# Side-chain preferences of a nanobody against a bacterial DUF982 protein

The site on this bacterial DUF982 domain-containing protein poses a problem of mixed chemistry. Its largely helical surface sets exposed aromatic and aliphatic side chains beside charged ones, so a binder must cover the former without leaving the latter short of water or polar partners.

Target sequence: MPPKYPNIPVQLTGHDSNAFMILGLCQRAAKDAGLSQQEIDAFYQEATSGDHDHLIQTAIRWFSCE

Starting nanobody sequence: QVQLQESGGGLVQPGGSLRLSCAASGSISSYAAIGWYRQTPGNQRELVATIIGKGLIDYADSLKGRFTISRENAENTVYLQMNSLKPEDTAIYYCKYEDFDTDLDVYEYWGQGTQVTVSS

Here is the predicted structure of the unmutated complex.
Amino acid sequence: MPPKYPNIPVQLTGHDSNAFMILGLCQRAAKDAGLSQQEIDAFYQEATSGDHDHLIQTAIRWFSCE
Amino acid sequence: QVQLQESGGGLVQPGGSLRLSCAASGSISSYAAIGWYRQTPGNQRELVATIIGKGLIDYADSLKGRFTISRENAENTVYLQMNSLKPEDTAIYYCKYEDFDTDLDVYEYWGQGTQVTVSS
């Protein structure tokens, strides 16, 4: 499945990254690409609704993660 | 404006337990990280645990299994359950609230700290 925004890259640092830093990276990428605040809020609600694996899977569903 | 009130610290014998509470009030964001840090004299504050949302939790690796962070859904109160306490856990424990502003700059608020002393 391609991400919701395949043209928005996000570089994840793997298992050593804390959740707050991952959320910051995703929010910055989304804002720089011009997503509305409503989209950014929707991402954050989804991303913070579960555990760390859920956060990573949410980021992969939304963005082109590396 | 965020205010943090820690409670639950005190003196305990080795092997004992304490539960710290951090009550957050003011303009609380659903994206904020709320967590616990600890500090001994002459050292920097170090991470103990953080929680975002319902259960997005990070722990310091050395404390995983002994300490558990949690929050009540109906309250802006975050708890740290500390079990099997050791003298090396003696420190001032601080609550921190951390979020992003509209320019994506990180901002933070700290509580005043609560002393935990584990007698040797």

All structures and binding outcomes here are computed, not measured. Numbering is sequential along each chain rather than by an antibody scheme. Each variant is built on and compared with the template, the best design so far. Mutated residues belong to the binder, and their contact partners belong to the target.

## 1. Positions 102 and 104

In CDR3, threonine 102 to aspartate accompanies leucine 104 to tyrosine. The Thr102 backbone hydrogen-bonds to target Lys31, and Leu104 lies against Gln27, Arg28 and Lys31. Once these mutations are made, the binder is predicted to grip about as tightly as the template, which stays.

Tyr104 adds contact with Ile40 and hydrogen bonds to Gln37 and Arg28, while binder Asp103 and Asp105 form salt bridges with Lys31 and Arg28. Contacts lost in CDR2 may offset these gains.

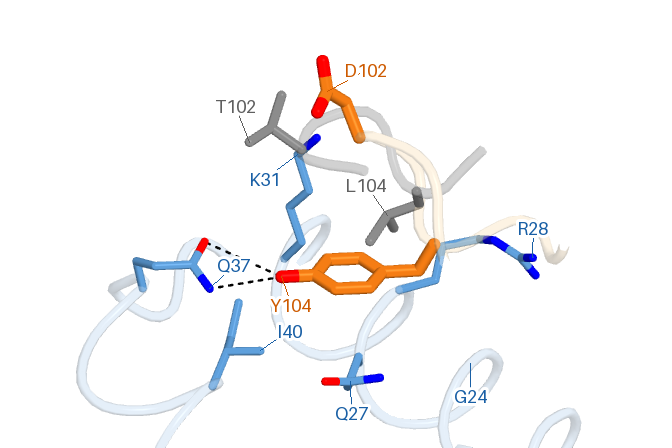
Leucine 104 to tyrosine and threonine 102 to aspartate near target Arg28, Lys31 and Gln37, with old side chains gray, new ones orange and target residues blue. Each close-up shows one of several predicted models, with close polar atoms joined by dashes; the discussion ignores those that don't recur across predictions.

## 2. Positions 33 and 52

Alanine 33 to tyrosine in CDR1 joins isoleucine 52 to histidine in CDR2. Both original residues touch Phe20, and Ile52 also meets Ala19, Leu23 and Thr48. Applied to the template, the pair strongly disfavors predicted binding.

No reliable bound arrangement emerges. Crowding around Phe20 or added polarity on a hydrophobic patch could be responsible.

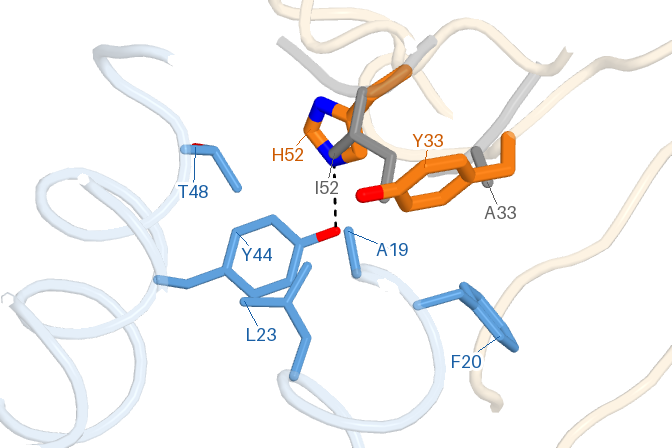
Isoleucine 52 to histidine and alanine 33 to tyrosine, with target Ala19, Phe20 and Leu23.

## 3. Positions 99 and 104

Aspartate 99 to arginine, at a position that only grazes Phe20, is paired with leucine 104 to tyrosine, beside Gln27, Arg28 and Lys31. This binder is predicted to outbind the template and replaces it.

Tyr104 extends to Gly24 and Ile40 and hydrogen-bonds to Gln37, and both salt bridges reappear. Arg99 remains peripheral. Since variant 1 also carries the tyrosine, the difference between them lies in gaining Arg99, keeping Thr102, or both.

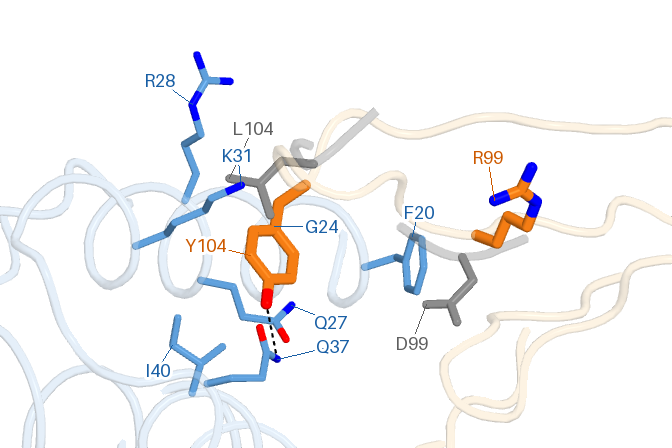
Leucine 104 to tyrosine and aspartate 99 to arginine, with target Phe20, Gln27, Gln37 and Ile40.

## 4. Positions 33, 52, 56 and 102

This variant combines alanine 33 to asparagine, isoleucine 52 to threonine, leucine 56 to isoleucine and threonine 102 to aspartate. Ala33 touches Phe20; Ile52 covers Ala19, Phe20 and Leu23; Leu56 meets Ala19, Thr48, Asp51 and Leu55; and Thr102 bonds to Lys31. With these changes, the modelled grip is looser than the template's.

Thr52 hardly reaches the hydrophobic patch, a plausible cost, although Ile56 also shifts its contacts and no mutation is isolated.

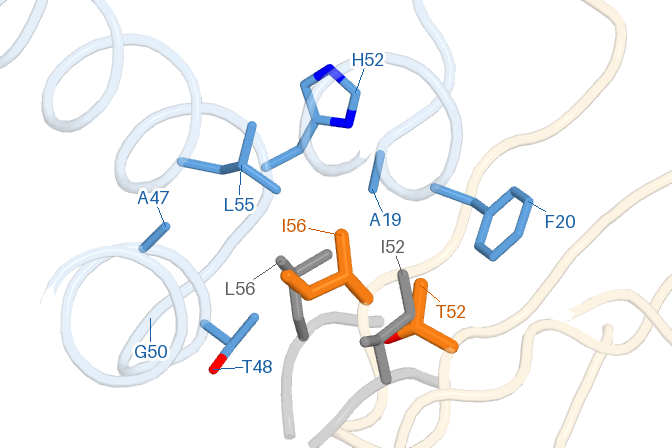
Leucine 56 to isoleucine and isoleucine 52 to threonine, with target Ala19, Phe20 and Thr48.

## 5. Positions 31 and 56

Tyrosine 31 to isoleucine alters a CDR1 residue resting on Asp41 and Tyr44, while leucine 56 to isoleucine alters the contact with Ala19, Thr48, Asp51 and Leu55. Together they disfavor predicted binding.

Ile31 finds no stable partner, and Ile56 keeps only Thr48 and Leu55. The shorter residue at 31 probably cannot reach as the ring does.

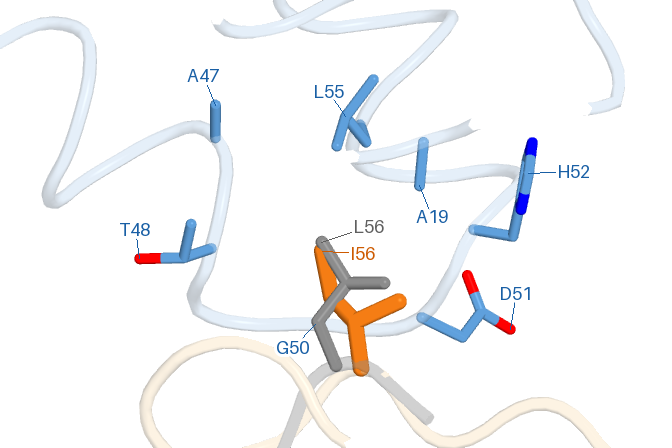
Leucine 56 to isoleucine, with target Ala19, Thr48, Asp51 and Leu55.

## 6. Positions 53 and 56

Glycine 53 to alanine adds a methyl group where CDR2 skims Tyr44, and leucine 56 to arginine places a charge beside Ala19, Thr48, Asp51 and Leu55. The resulting binder is expected to underperform the template.

Ala53 settles against Tyr44, but Arg56 trades all of leucine's packing for a hydrogen bond to the Asp51 backbone. That exchange likely outweighs the added methyl contact.

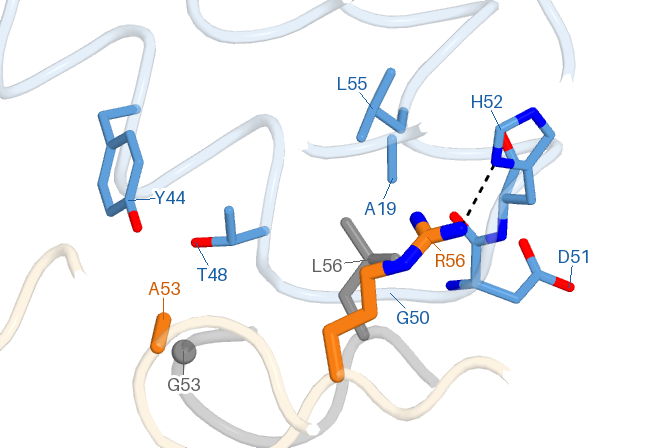
Leucine 56 to arginine and glycine 53 to alanine, with target Tyr44, Asp51 and Leu55.

## 7. Positions 30 and 53

Serine 30 to threonine and glycine 53 to alanine enlarge two residues in marginal contact with Tyr44. Once both are made, the predicted grip is about the same, and the template is retained.

Thr30 stays marginal, and Ala53 meets Thr48 as binder Leu56 loses Ala19. The apparent tolerance of Ala53 points to arginine as the liability in variant 6.

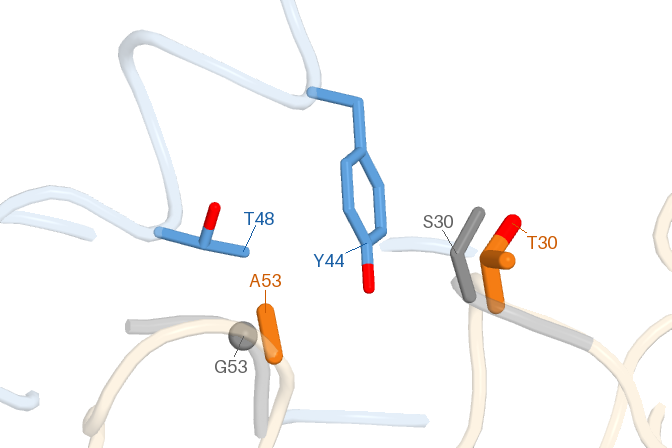
Glycine 53 to alanine and serine 30 to threonine, with target Tyr44 and Thr48.

## 8. Positions 32 and 106

Alanine 32 to asparagine affects a residue at the fringe of Phe20 and Tyr44, and valine 106 to isoleucine affects a CDR3 contact with Phe20. Applied to the template, they favor predicted binding, and both are carried forward.

Ile106 touches Met21 as well as Phe20, while Asn32 stays at the fringe. Wider hydrophobic coverage is the likely explanation, though asparagine may also contribute.

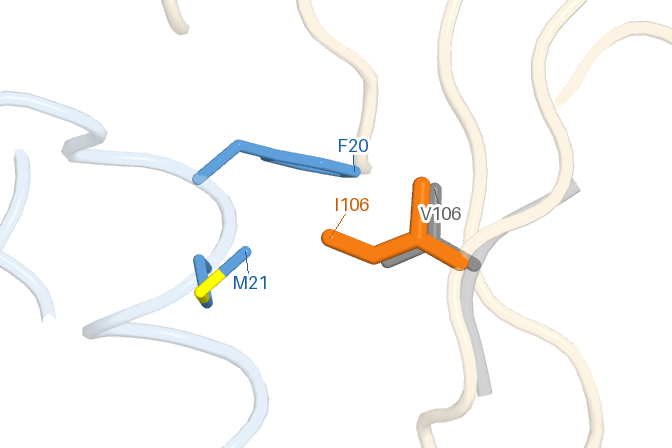
Valine 106 to isoleucine, with target Phe20 and Met21.

## 9. Positions 98 and 99

Glutamate 98 to methionine and arginine 99 to threonine remove two CDR3 charges. Glu98 rests on Phe20, which Arg99 only brushes. This binder underperforms the template in the prediction.

The contacts are unchanged and do not explain the decline.

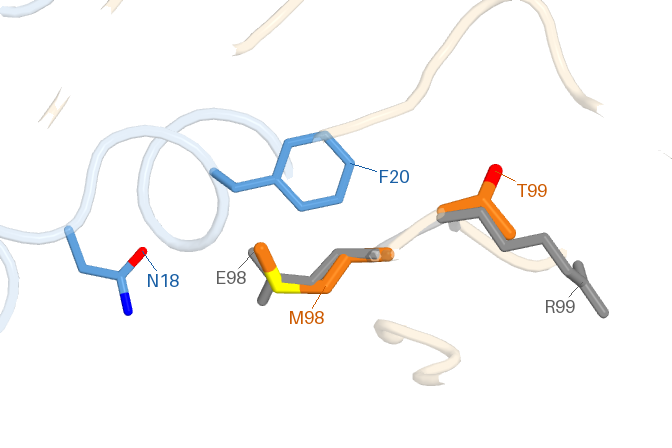
Glutamate 98 to methionine and arginine 99 to threonine, with target Asn18 and Phe20.

## 10. Positions 104 and 105

Tyrosine 104 to asparagine is combined with aspartate 105 to glutamate. Tyr104 spans Gly24, Gln27, Arg28 and Lys31 and bonds to Gln37, while Asp105 pairs with Arg28. With both mutations, the binder is expected to hold the target more loosely.

Glu105 preserves its salt bridge. Asn104 hydrogen-bonds to Lys31 but loses Gln27 and Gln37, and binder Thr102 and Asp103 lose their bonds to Lys31. The tyrosine may therefore help position the loop.

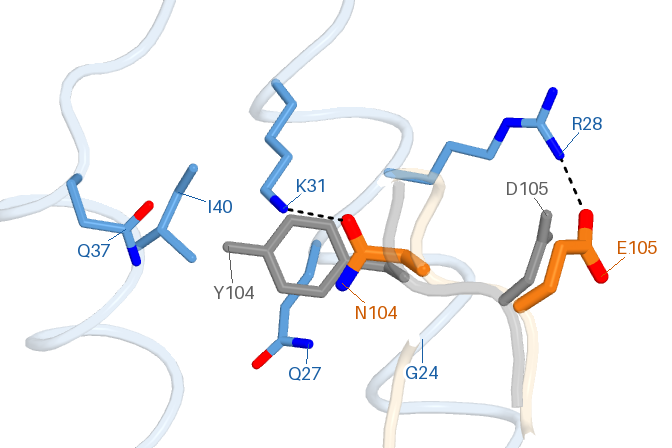
Tyrosine 104 to asparagine and aspartate 105 to glutamate, with target Arg28, Lys31 and Gln37.

## 11. Positions 32 and 33

Asparagine 32 to lysine and alanine 33 to tryptophan add bulk to CDR1. Asn32 skims Phe20 and Tyr44, and Ala33 touches Phe20. The pair strongly disfavors modelled binding.

Trp33 still meets Phe20 and Lys32 stays peripheral, but binder Tyr31 loses its hydrogen bond to Asp41. As in variant 2, a large ring at 33 may crowd the interface.

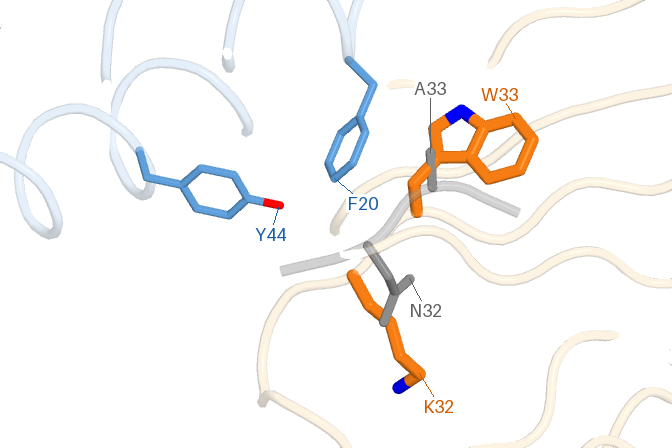
Asparagine 32 to lysine and alanine 33 to tryptophan, with target Phe20 and Tyr44.

## 12. Positions 100 and 104

Phenylalanine 100 to leucine and tyrosine 104 to valine replace two CDR3 rings. Phe100 covers Phe20, Leu23 and Gly24, and Tyr104 reaches from Gly24 to Gln37. This binder is predicted to fall far short of the template.

Leu100 loses Leu23, and Val104 retains only Arg28. The smaller side chains probably leave too much of the helix uncovered.

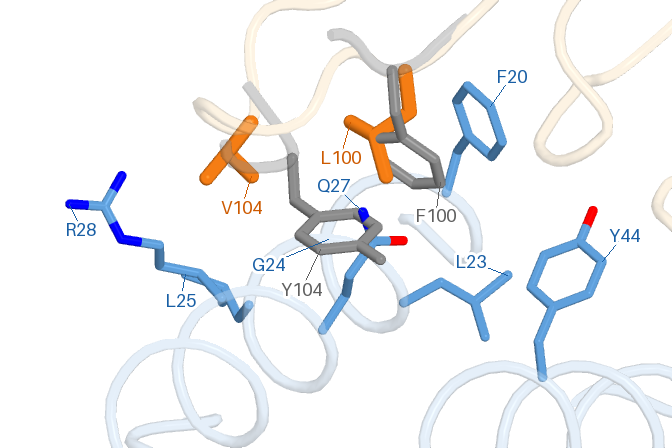
Tyrosine 104 to valine and phenylalanine 100 to leucine, with target Phe20, Leu23 and Arg28.

## 13. Positions 33, 34, 55 and 56

The mutations are alanine 33 to asparagine, isoleucine 34 to methionine, glycine 55 to lysine and leucine 56 to isoleucine. Ala33 touches Phe20, Ile34 has no stable target partner, Gly55 grazes Gly50, and Leu56 meets Thr48, Asp51, His52 and Leu55. Once all are made, the predicted grip is tighter, and this variant becomes the template.

Lys55 lies against Gly50 and hydrogen-bonds to the Ser49 backbone, while contacts at the other three positions are unchanged. This new hold on the target's loop is a plausible but unisolated cause. Asn33 and Ile56, both present in variant 4, are evidently acceptable here.

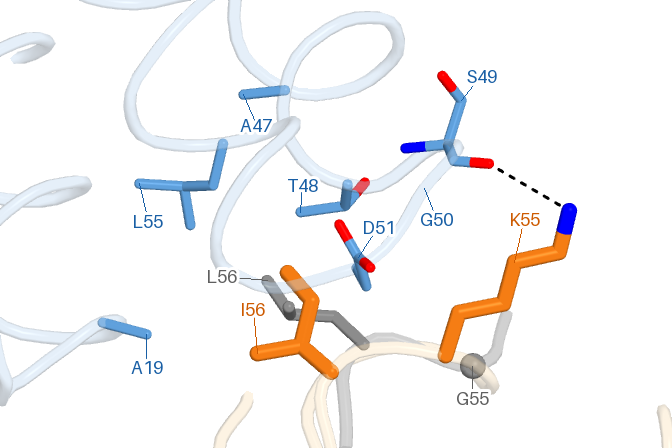
Leucine 56 to isoleucine and glycine 55 to lysine, with target Thr48, Ser49 and Gly50.

## 14. Positions 31, 56, 105 and 106

This variant carries tyrosine 31 to phenylalanine, isoleucine 56 to methionine, aspartate 105 to leucine and isoleucine 106 to proline. The original residues respectively contact Asp41 and Tyr44; Thr48, Asp51, His52 and Leu55; Arg28; and Phe20 and Met21. Applied to the template, the set strongly disfavors predicted binding.

Phe31 lacks the hydroxyl that bonds to Asp41, and Leu105 cannot pair with Arg28. Met56 shifts toward Ala19, binder Lys55 loses the target's loop, and Pro106 keeps its partners. The combined polar losses likely matter.

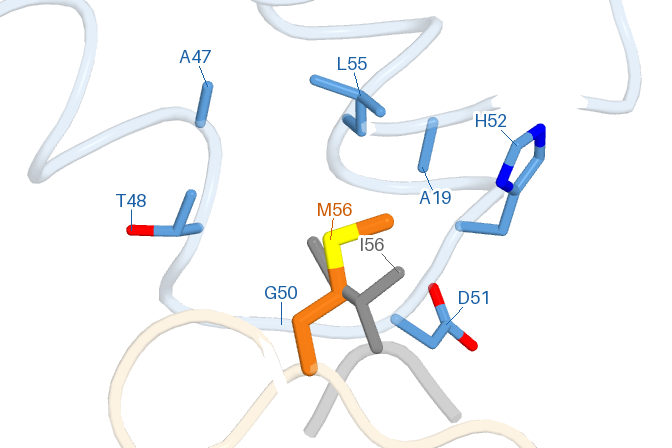
Isoleucine 56 to methionine, with target Ala19, Thr48, His52 and Leu55.

## 15. Positions 99 and 100

Arginine 99 to isoleucine, at the edge of Phe20, accompanies phenylalanine 100 to methionine, over Phe20, Leu23 and Gly24. This binder is expected to underperform the template.

Both positions keep their partners, so contacts offer no explanation. Flexible methionine may fit less well than a ring, or Arg99, also removed in variant 9, may help indirectly.

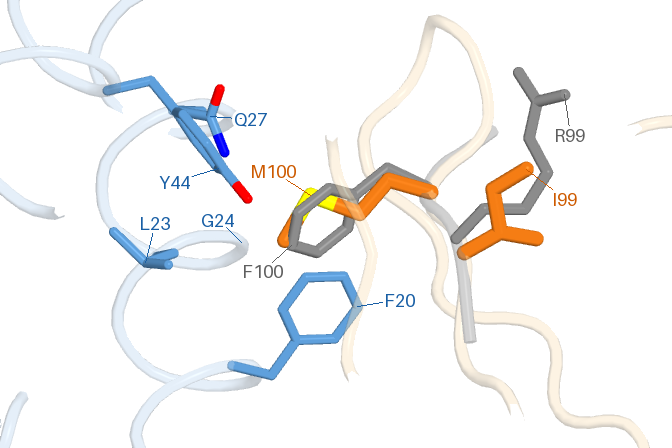
Phenylalanine 100 to methionine and arginine 99 to isoleucine, with target Phe20, Leu23 and Gly24.

## 16. Positions 52, 98, 104 and 106

Isoleucine 52 to tyrosine, glutamate 98 to aspartate, tyrosine 104 to phenylalanine and isoleucine 106 to valine are made together. Ile52, Glu98 and Ile106 surround Phe20, while Tyr104 lies along the helix and bonds to Gln37. The modelled grip becomes far looser.

Phe104 loses the Gln37 bond, Val106 loses Met21, and Asp98 keeps Phe20. Tyr52 leaves Ala19 but gains Thr48 and a hydrogen bond to Tyr44. These gains apparently do not compensate, and the ring at 52 may itself fit poorly.

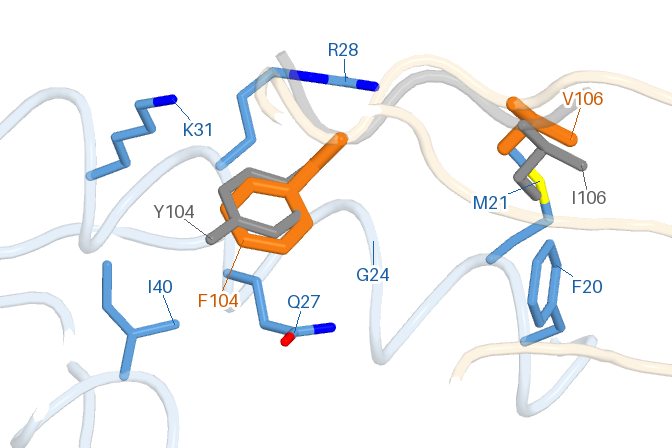
Tyrosine 104 to phenylalanine and isoleucine 106 to valine, with target Phe20, Met21 and Arg28.

## 17. Positions 33 and 106

Asparagine 33 to tryptophan and isoleucine 106 to leucine alter two contacts with Phe20; Ile106 also touches Met21. This binder is predicted to underperform the template by a wide margin.

Leu106 loses Met21, and binder Ile52 and Tyr104 lose Leu23 and Gly24, respectively. Trp33 may wedge the surfaces apart: every variant with a large ring here fares much worse, although each carries another mutation.

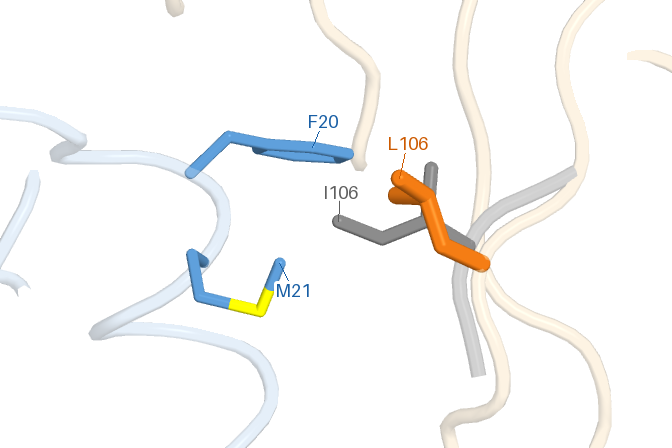
Isoleucine 106 to leucine, with target Phe20 and Met21.

## What the target asks of a binder

Variant 13 is the best design overall, with a confidently modelled interface and predicted binding far better than the starting nanobody's. It accumulates Asn32, Asn33, Met34, Lys55, Ile56, Arg99, Tyr104 and Ile106.

Final sequence: QVQLQESGGGLVQPGGSLRLSCAASGSISSYNNMGWYRQTPGNQRELVATIIGKKIIDYADSLKGRFTISRENAENTVYLQMNSLKPEDTAIYYCKYERFDTDYDIYEYWGQGTQVTVSS

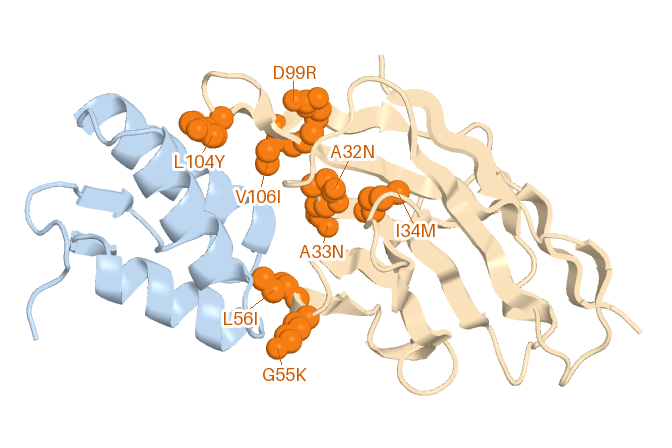
The final complex, with the target pale blue, the binder pale orange and side chains that differ from the start as orange spheres.

The predictions favor close coverage of target Phe20 and its neighbors, using isoleucine at binder positions 52 and 106, phenylalanine at 100 and a small residue at 33, with Glu98 and Arg99 left in place. Toward target Thr48 and Leu55, they favor a branched aliphatic residue at 56, beside a lysine at 55 that reaches the loop backbone.

At the polar margins, they favor tyrosines at binder positions 31 and 104, which combine packing with hydrogen bonds to target Asp41 and Gln37. Acidic side chains at 103 and 105 suit target Lys31 and Arg28.

The changes to avoid, on these predictions, are large rings at 33, polar replacements at 52, arginine at 56, loss of the rings at 31, 100 or 104, and removal of the polar contacts at the margins. Because every variant combines mutations, these preferences remain inferences about individual positions.